The binder covers a patch of loop and helix on a GST N-terminal domain-containing protein from Oceanospirillaceae. A loop bearing tyrosine, aspartate, serine and cysteine runs into a helix that presents proline, phenylalanine, glutamine and arginine, with another loop alongside.

Target sequence: MKYALYYYDSCPFCQRVLRVLPNVNVPVEKRNVAQHAHFRNEQYAATHRTTVPCLLIEDGDQQQWMFESADIIRYLQTL

Starting antibody Fv: VH: QITLKESGPTLVKPTQTLTLTCTVSGFSLTKYNVHWIRQPPGKALEWLGVIYSDGNLDYNAAFMSRLTITKDNSKNQVVLTMNNMDPVDTATYYCARSDALTMSFDYWGQGTLVTVSS VL: DIQMTQSPSSLSASVGDRVTITCKASQDVEEYVAWYQQKPGKAPKLLIYDATNRATGVPDRFSGSGYGTDFTFTISSLQPEDIATYFCQQTGSLPTTFGQGTKLEIK

Predicted complex (target, then binder):
Amino acid sequence: MKYALYYYDSCPFCQRVLRVLPNVNVPVEKRNVAQHAHFRNEQYAATHRTTVPCLLIEDGDQQQWMFESADIIRYLQTL
Amino acid sequence: QITLKESGPTLVKPTQTLTLTCTVSGFSLTKYNVHWIRQPPGKALEWLGVIYSDGNLDYNAAFMSRLTITKDNSKNQVVLTMNNMDPVDTATYYCARSDALTMSFDYWGQGTLVTVSS
Amino acid sequence: DIQMTQSPSSLSASVGDRVTITCKASQDVEEYVAWYQQKPGKAPKLLIYDATNRATGVPDRFSGSGYGTDFTFTISSLQPEDIATYFCQQTGSLPTTFGQGTKLEIK
């Protein structure tokens, strides 16, 4: 399982997720969509959404895109 | 002194486009987020959307098809554009700011009443 | 959308009284509730954020508590200048939503 968080720093909902990342038991790659446009482009290409925070969950060839900060936090805390 | 002030037309006809400008002073639009909120007469406040300090946006889905928020950091202006106005859109319109940590609004403009009628 | 149900809708109290206003969220919002004061003809003023934190310059007679769905706002000793409408805001998810307010009057 690989994990990536799509975010930008000005978003309070993103800050809620970022605050819990140090206590999550798996590595989560941080992908700042404001600083790196290709992250925004790949999120949009996959989901047709630009809303953040968004968690990409990869299991081999399978991808799951999770939205909503509360759902992301609950999921990360199960790991 | 931190201030926000809404300006624009107070009377709009049905189907017309509303444009409101929020002029800010005492803080930078590159460091704070600015929101638009409205209050229909006798009803609760409704959040319309936010433009973040870095230029990103979130809109209330209920208004998303009619709503555009833009800003000019050098002019200290945030602009709300709302298409296809209807009498039910009659409300006092506010701009307000927040920092990156909360969706709480520490400074508000005085508000401007916009009436939509023939 | 998360609905905020505020009670009571109006309240009459004497100077020095302890005043309590409640909000109930239709879904769990954790600590993410703010409280505002709005006097007639004026912009809202932030009093409490994240359920319990007083905004800068807010007197300590104003306080908030709660977690999850049930939130309380308290004025420990009502002052004459506290005549206003008070309303809550959930900031747990978008769209952020507001209670309809409690109109506070002095007897």
């Amino acid at each position: 399982m690989k994990y990536a968080l799509y975010y930008y720093d000005s978003c309070p909902f993103c800050q809620r997720v970022l605050r819990v990342l140090p206590n999550v038991n798996v590595p989560v790659e941080k992908r700042n969509v404001a600083q790196h446009a290709h992250f925004r482009n790949e999120q949009y290409a996959a989901t047709h959404r630009t809303t953040v925070p968004c968690l990409l969950i990869e299991d081999g060839d399978q991808q799951q895109w999770m939205f909503e900060s509360a759902d992301i936090i609950r999921y990360l805390q199960t790991l | 002194q931190i201030t926000l002030k809404e300006s624009g037309p107070t009377l709009v006809k049905p189907t017309q486009t509303l444009t409101l400008t929020c002029t800010v002073s005492g803080f930078s639009l590159t460091k704070y987020n600015v929101h638009w909120i409205r209050q229909p007469p006798g009803k609760a406040l409704e959040w319309l959307g936010v433009i973040y300090s870095d230029g990103n946006l979130d809109y209330n889905a209920a208004f998303m098809s009619r709503l555009t928020i833009t800003k000019d950091n050098s002019k200290n202006q945030v602009v709300l554009t709302m298409n296809n106005m209807d009498p039910v859109d009659t409300a006092t319109y506010y701009c307000a700011r927040s920092d990156a940590l909360t969706m709480s609004f520490d400074y508000w403009g005085q508000g401007t009443l916009v009436t939509v009628s023939s | 959308d998360i609905q905020m149900t505020q009670s009571p809708s109006s309240l009459s109290a004497s100077v020095g009284d302890r005043v309590t206003i409640t909000c109930k969220a239709s879904q769990d919002v954790e600590e993410y509730v703010a409280w505002y004061q709005q006097k007639p003809g004026k912009a809202p003023k932030l009093l409490i954020y994240d359920a319990t934190n007083r905004a800068t310059g807010v007197p300590d007679r104003f306080s908030g508590s709660g977690y999850g769905t049930d939130f309380t706002f308290t004025i420990s000793s009502l002052q004459p200048e506290d005549i206003a409408t008070y309303f809550c805001q959930q900031t747990g998810s978008l769209p952020t939503t507001f209670g309809q307010g409690t109109k506070l009057e002095i007897k």

All structures and binding effects here are computed predictions, and none is measured at the bench. Binder residues carry H: for the heavy chain or L: for the light chain, and target residues have no prefix. Numbering runs sequentially along each chain.

In the starting model, the heavy chain surrounds the target's serine loop. H:N33 hydrogen-bonds to the S10 backbone, H:D54 bonds to its side chain, and H:A100 rests against it. H:Y52 lies across Y8, S10 and C11, while H:N56 touches Y8 and hydrogen-bonds to R40. On the helix, H:L101 meets Q15, H:M103 covers P12 and F13, and L:L94 also contacts F13. The backbones of L:T91 and L:G92 hydrogen-bond to R16, and L:Y32 leans on R16 while bonding to R19.

Each design is made from, and compared with, the incumbent, meaning the best design so far. Initially that is the starting Fv.

H:N56→E together with L:L94→W is expected to reduce affinity sharply. The original residues contact Y8 and R40 from CDR-H2, and F13 from CDR-L3. Glutamate could in principle pair with R40 and tryptophan could stack on F13, but the model cannot place this variant reliably. Neither mutation can be blamed separately, and both are dropped.

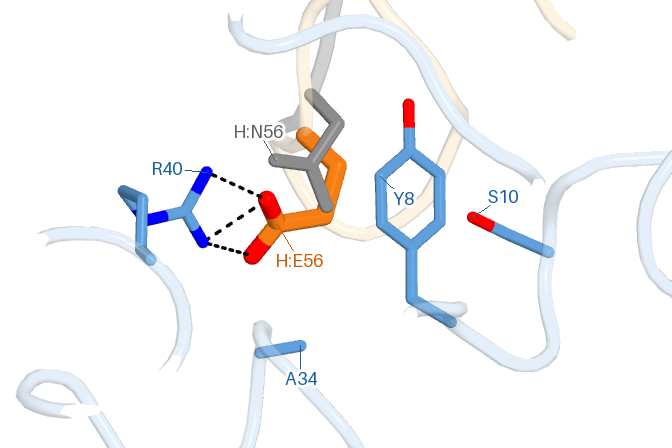
H:N56→E is shown with Y8, S10, A34 and R40, with the old side chain gray, the new one orange and target residues blue. Here and below, any dashes link polar atoms that lie close in one sampled model; the discussion ignores those that don't recur across predictions.

L:S93→G, in CDR-L3, is expected to reduce affinity greatly. The serine only grazes F13, so lost contact hardly explains the result, and the variant has no dependable bound structure. Glycine may loosen a loop whose neighboring residues hold R16 and F13. The serine stays.

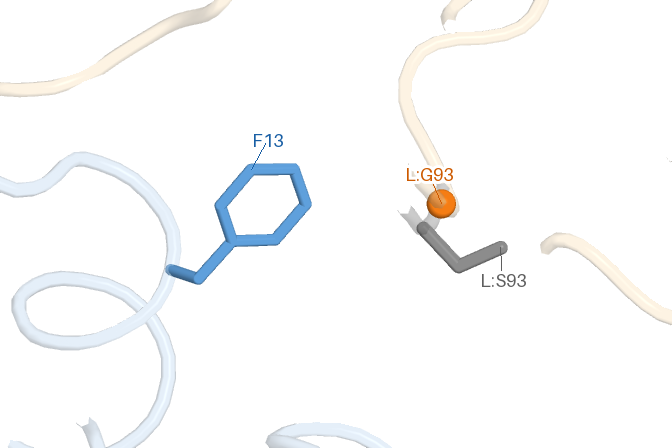
L:S93→G is shown beside F13.

In CDR-H2, H:S53→N is expected to reduce affinity. The serine sits at the edge of contact with S10. A larger amide may fit poorly so near the target loop, although its placement is too uncertain to confirm this. The incumbent is unchanged.

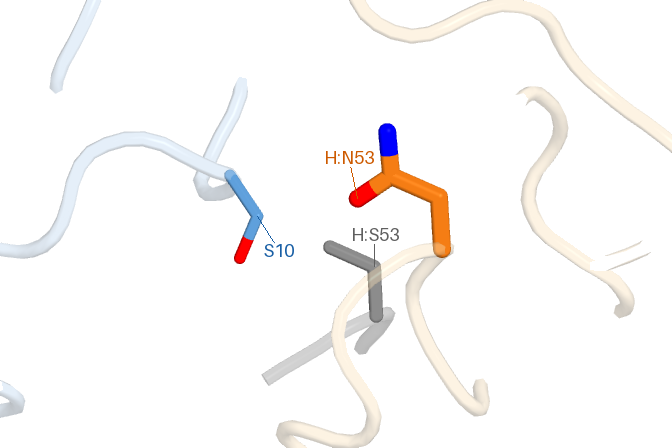
H:S53→N is shown next to S10.

The design carrying L:G92→D is expected to reduce affinity by a wide margin. This CDR-L3 glycine bonds to R16 through its backbone. An acid near an arginine looks attractive on paper, but no trustworthy arrangement emerges to show a salt bridge. Aspartate may instead disturb the loop's backbone geometry, and it is not kept.

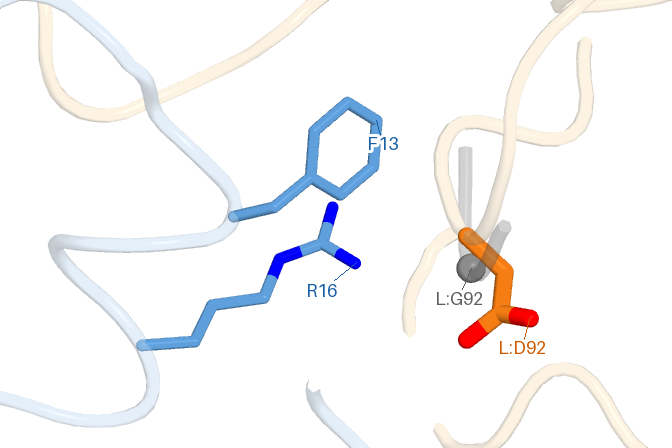
L:G92→D is shown with F13 and R16.

H:L57→T, in CDR-H2, is expected to reduce affinity. The leucine makes only glancing contact with Y8, and the variant's binding geometry is unresolved, so contacts do not explain the loss. The starting Fv remains the incumbent.

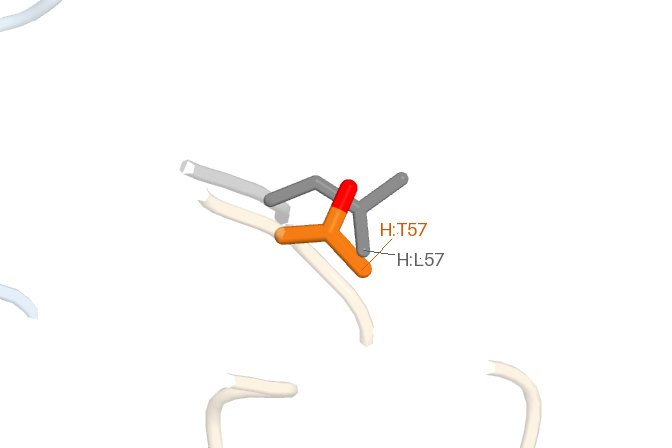
H:L57→T is shown with no target residue near enough to draw.

Pairing H:D54→E with H:L101→F is expected to enhance affinity greatly. In CDR-H2, aspartate offers a hydrogen bond to S10. Glutamate, one methylene longer, keeps that bond, reaches the backbones of D9 and S10, and lies against Y8, S10 and A34. These gains plausibly outweigh its closeness to the negative charge of D9. In CDR-H3, phenylalanine rests on Q15 as leucine does. The contacts change more at H:54, but the two contributions are not separated. This design becomes the incumbent.

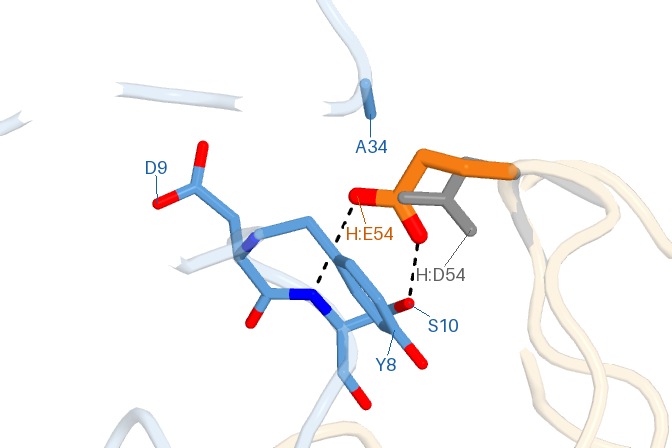
H:D54→E is shown among Y8, D9, S10 and A34.

H:F101→D combined with L:E30→D is expected to reduce affinity. The ring that covers Q15 gives way to a short acid that merely brushes P12, Q15 and R19. In CDR-L1, L:E30 has no lasting target contact, and its replacement only just reaches R74. Lost packing on Q15 is a reasonable explanation, though the pairing leaves it unproven. Neither mutation is retained.

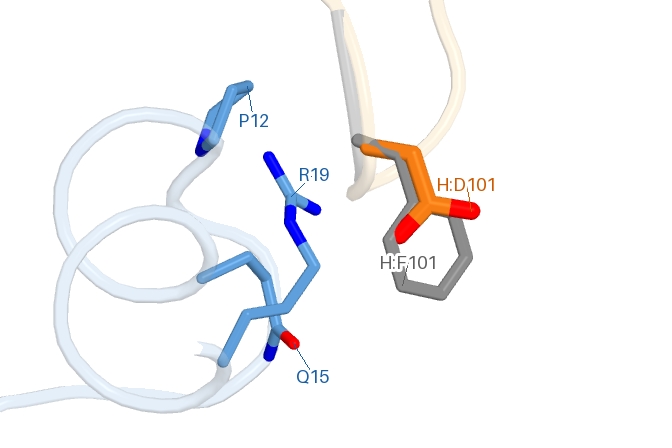
H:F101→D is shown with P12, Q15 and R19.

In CDR-H3, H:D99→F is expected to reduce affinity severely. The aspartate scarcely contacts P12, and phenylalanine finds no stable partner on the target. The neighbors change too: H:A100 loses S10, while H:F101 picks up D9 and S10. This suggests that H:D99 helps set the shape of the loop, and it stays in place.

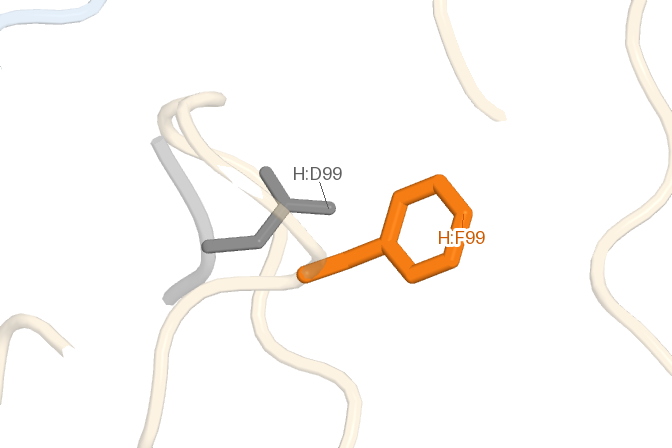
H:D99→F is shown without target residues, as none lies close enough.

Together, H:S53→A and L:G92→A are expected to enhance affinity. In the incumbent, H:S53 hydrogen-bonds to S10, and alanine bonds to it through the backbone instead. Nearby, H:N33 gains a bond to the S10 side chain, while H:Y52 loses its contact with S10. L:A92 preserves the backbone bond to R16. Small methyl groups may steady these loops without crowding them, although neither mutation can take the credit alone. Both pass into the new incumbent.

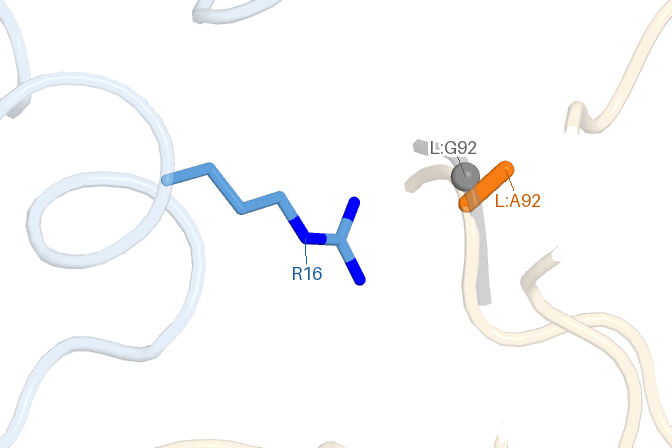
L:G92→A is shown beside R16.

H:N56→F, in CDR-H2, is expected to enhance affinity. In the incumbent, the asparagine lies against Y8 alone. Phenylalanine keeps that contact and extends across V33, A34 and R40. A broad nonpolar ring probably suits this surface, which offers an aromatic ring, small aliphatic groups and the long arm of an arginine. The gain belongs to this single mutation, which is carried forward.

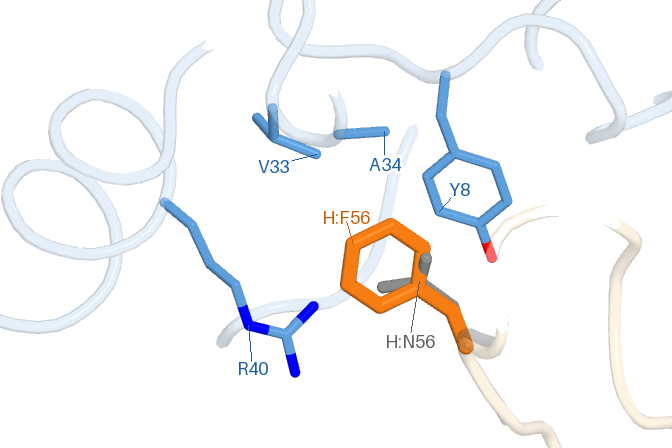
H:N56→F is shown with Y8, V33, A34 and R40.

Introducing H:T102→F with L:A92→W is expected to reduce affinity. In CDR-H3, phenylalanine only skims P12, just as threonine does. In CDR-L3, tryptophan retains the backbone bond to R16 and adds contact with A70. The contacts reveal no clear cause, though either ring could be awkward to accommodate within the antibody. An added contact does not guarantee a better design, and the incumbent stands.

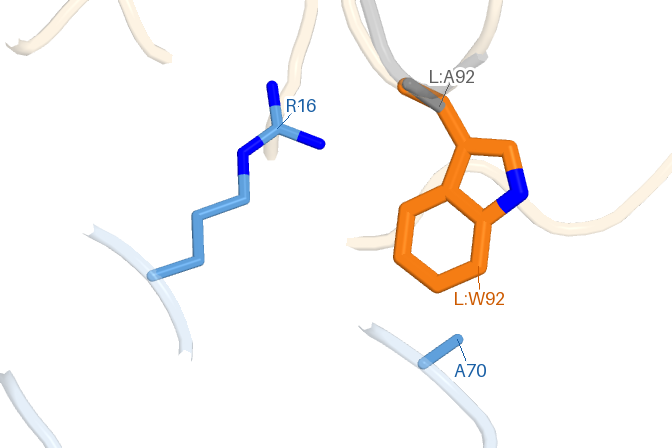
L:A92→W is shown with R16 and A70.

H:N33→R plus L:A92→S is expected to reduce affinity steeply. In CDR-H1, asparagine bonds to both the backbone and the side chain of S10. Arginine keeps the backbone bond and reaches P12, but the side-chain bond disappears, as does the contact between H:A100 and S10. L:S92 still bonds to R16 through its backbone. A poorer fit around S10 seems the likelier cause, although the serine may contribute. Both mutations are discarded.

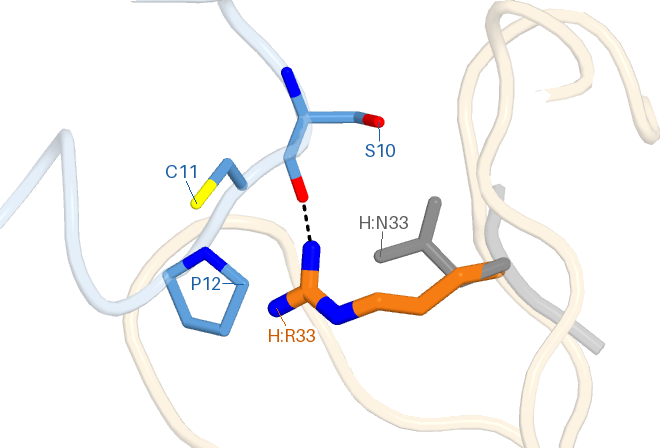
H:N33→R is shown with S10, C11 and P12.

The combination of H:N33→V and H:A53→F is expected to reduce affinity greatly. Valine's side chain cannot replace the asparagine's hydrogen bonds and hardly reaches S10. Phenylalanine keeps the backbone bond from H:53 to S10 and presses against D9 and S10, while H:Y52 regains contact with S10. The extra packing apparently fails to make up for the lost polar bonds, or the ring itself crowds the loop. The incumbent is kept.

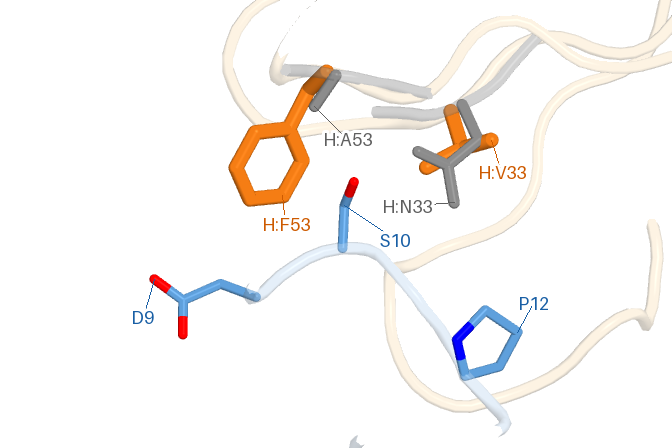
H:A53→F and H:N33→V are shown with D9, S10 and P12.

With H:A100→S in CDR-H3, affinity is expected to stay about the same. Both side chains sit against S10, and the added hydroxyl makes no new hydrogen bond to the target. Either small residue seems to fit, and alanine remains.

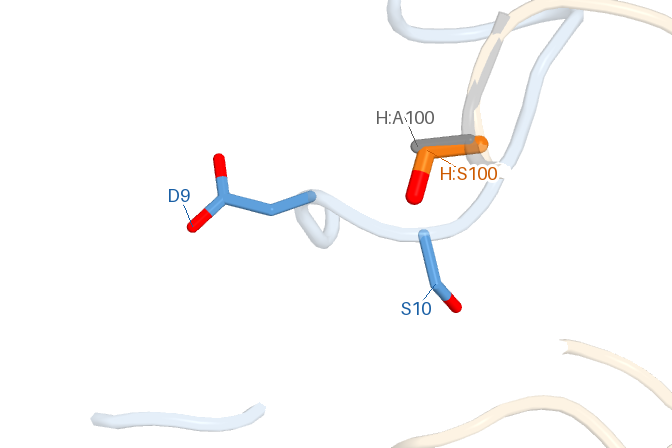
H:A100→S is shown beside D9 and S10.

In CDR-L3, L:S93→F with L:L94→I is expected to reduce affinity. Phenylalanine has no more than the serine's marginal contact with F13, and isoleucine lies against F13 as leucine does. These unchanged contacts leave the loss unexplained, though added bulk or different branching could strain the loop. Neither mutation is adopted.

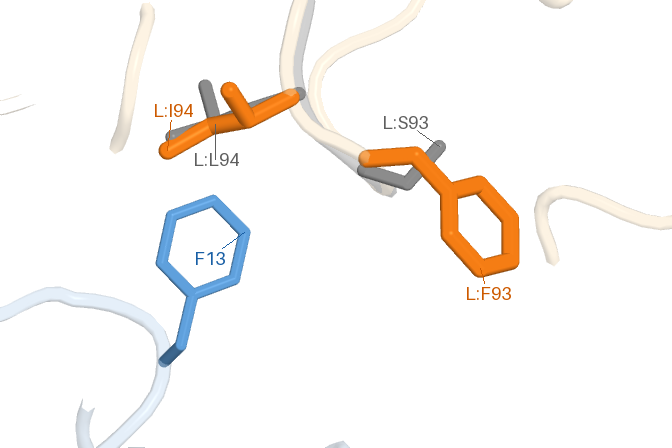
L:L94→I and L:S93→F are shown with F13.

The best design overall carries H:S53→A, H:D54→E, H:N56→F, H:L101→F and L:G92→A. Together these mutations are expected to enhance affinity greatly over the starting Fv, and the interface is modelled with confidence.

Its sequence: VH: QITLKESGPTLVKPTQTLTLTCTVSGFSLTKYNVHWIRQPPGKALEWLGVIYAEGFLDYNAAFMSRLTITKDNSKNQVVLTMNNMDPVDTATYYCARSDAFTMSFDYWGQGTLVTVSS VL: DIQMTQSPSSLSASVGDRVTITCKASQDVEEYVAWYQQKPGKAPKLLIYDATNRATGVPDRFSGSGYGTDFTFTISSLQPEDIATYFCQQTASLPTTFGQGTKLEIK

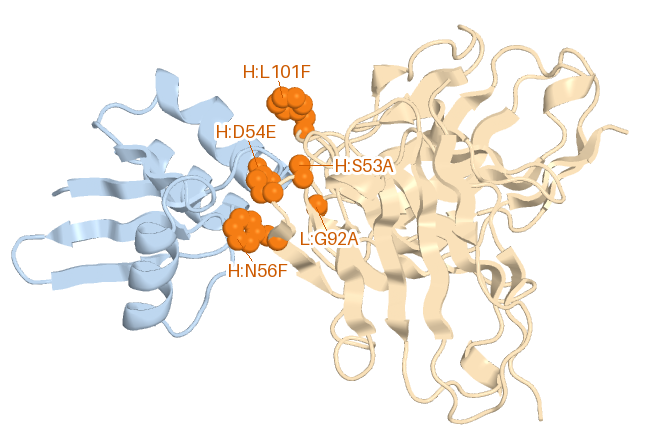
The whole final complex is shown with the target pale blue, the binder pale orange and the side chains that differ from the start as orange spheres.

Against this target, the predictions favor a binder that encloses S10 in hydrogen bonds. That means asparagine at H:33, glutamate at H:54 to reach the D9 and S10 backbones, and small residues close by: alanine at H:53, and alanine or serine at H:100. Around this polar center they favor aromatic and other nonpolar packing, with H:Y52 on Y8 and C11, H:F56 across Y8, V33, A34 and R40, H:F101 on Q15, and H:M103 and L:L94 around F13. R16 is held by L:Y32 and the backbones of L:91 and L:92, with alanine at L:92 in the preferred design.

The predictions disfavor aspartate at L:92, despite the nearby arginine, and asparagine at H:53. They also argue for leaving H:L57, H:D99 and L:S93 alone, even though these hardly touch the target. Evidence from paired mutations is less direct, but it cautions against replacing H:N33 or L:L94, putting acids at H:56 or H:101, and adding large rings at H:53, H:102, L:92 or L:93.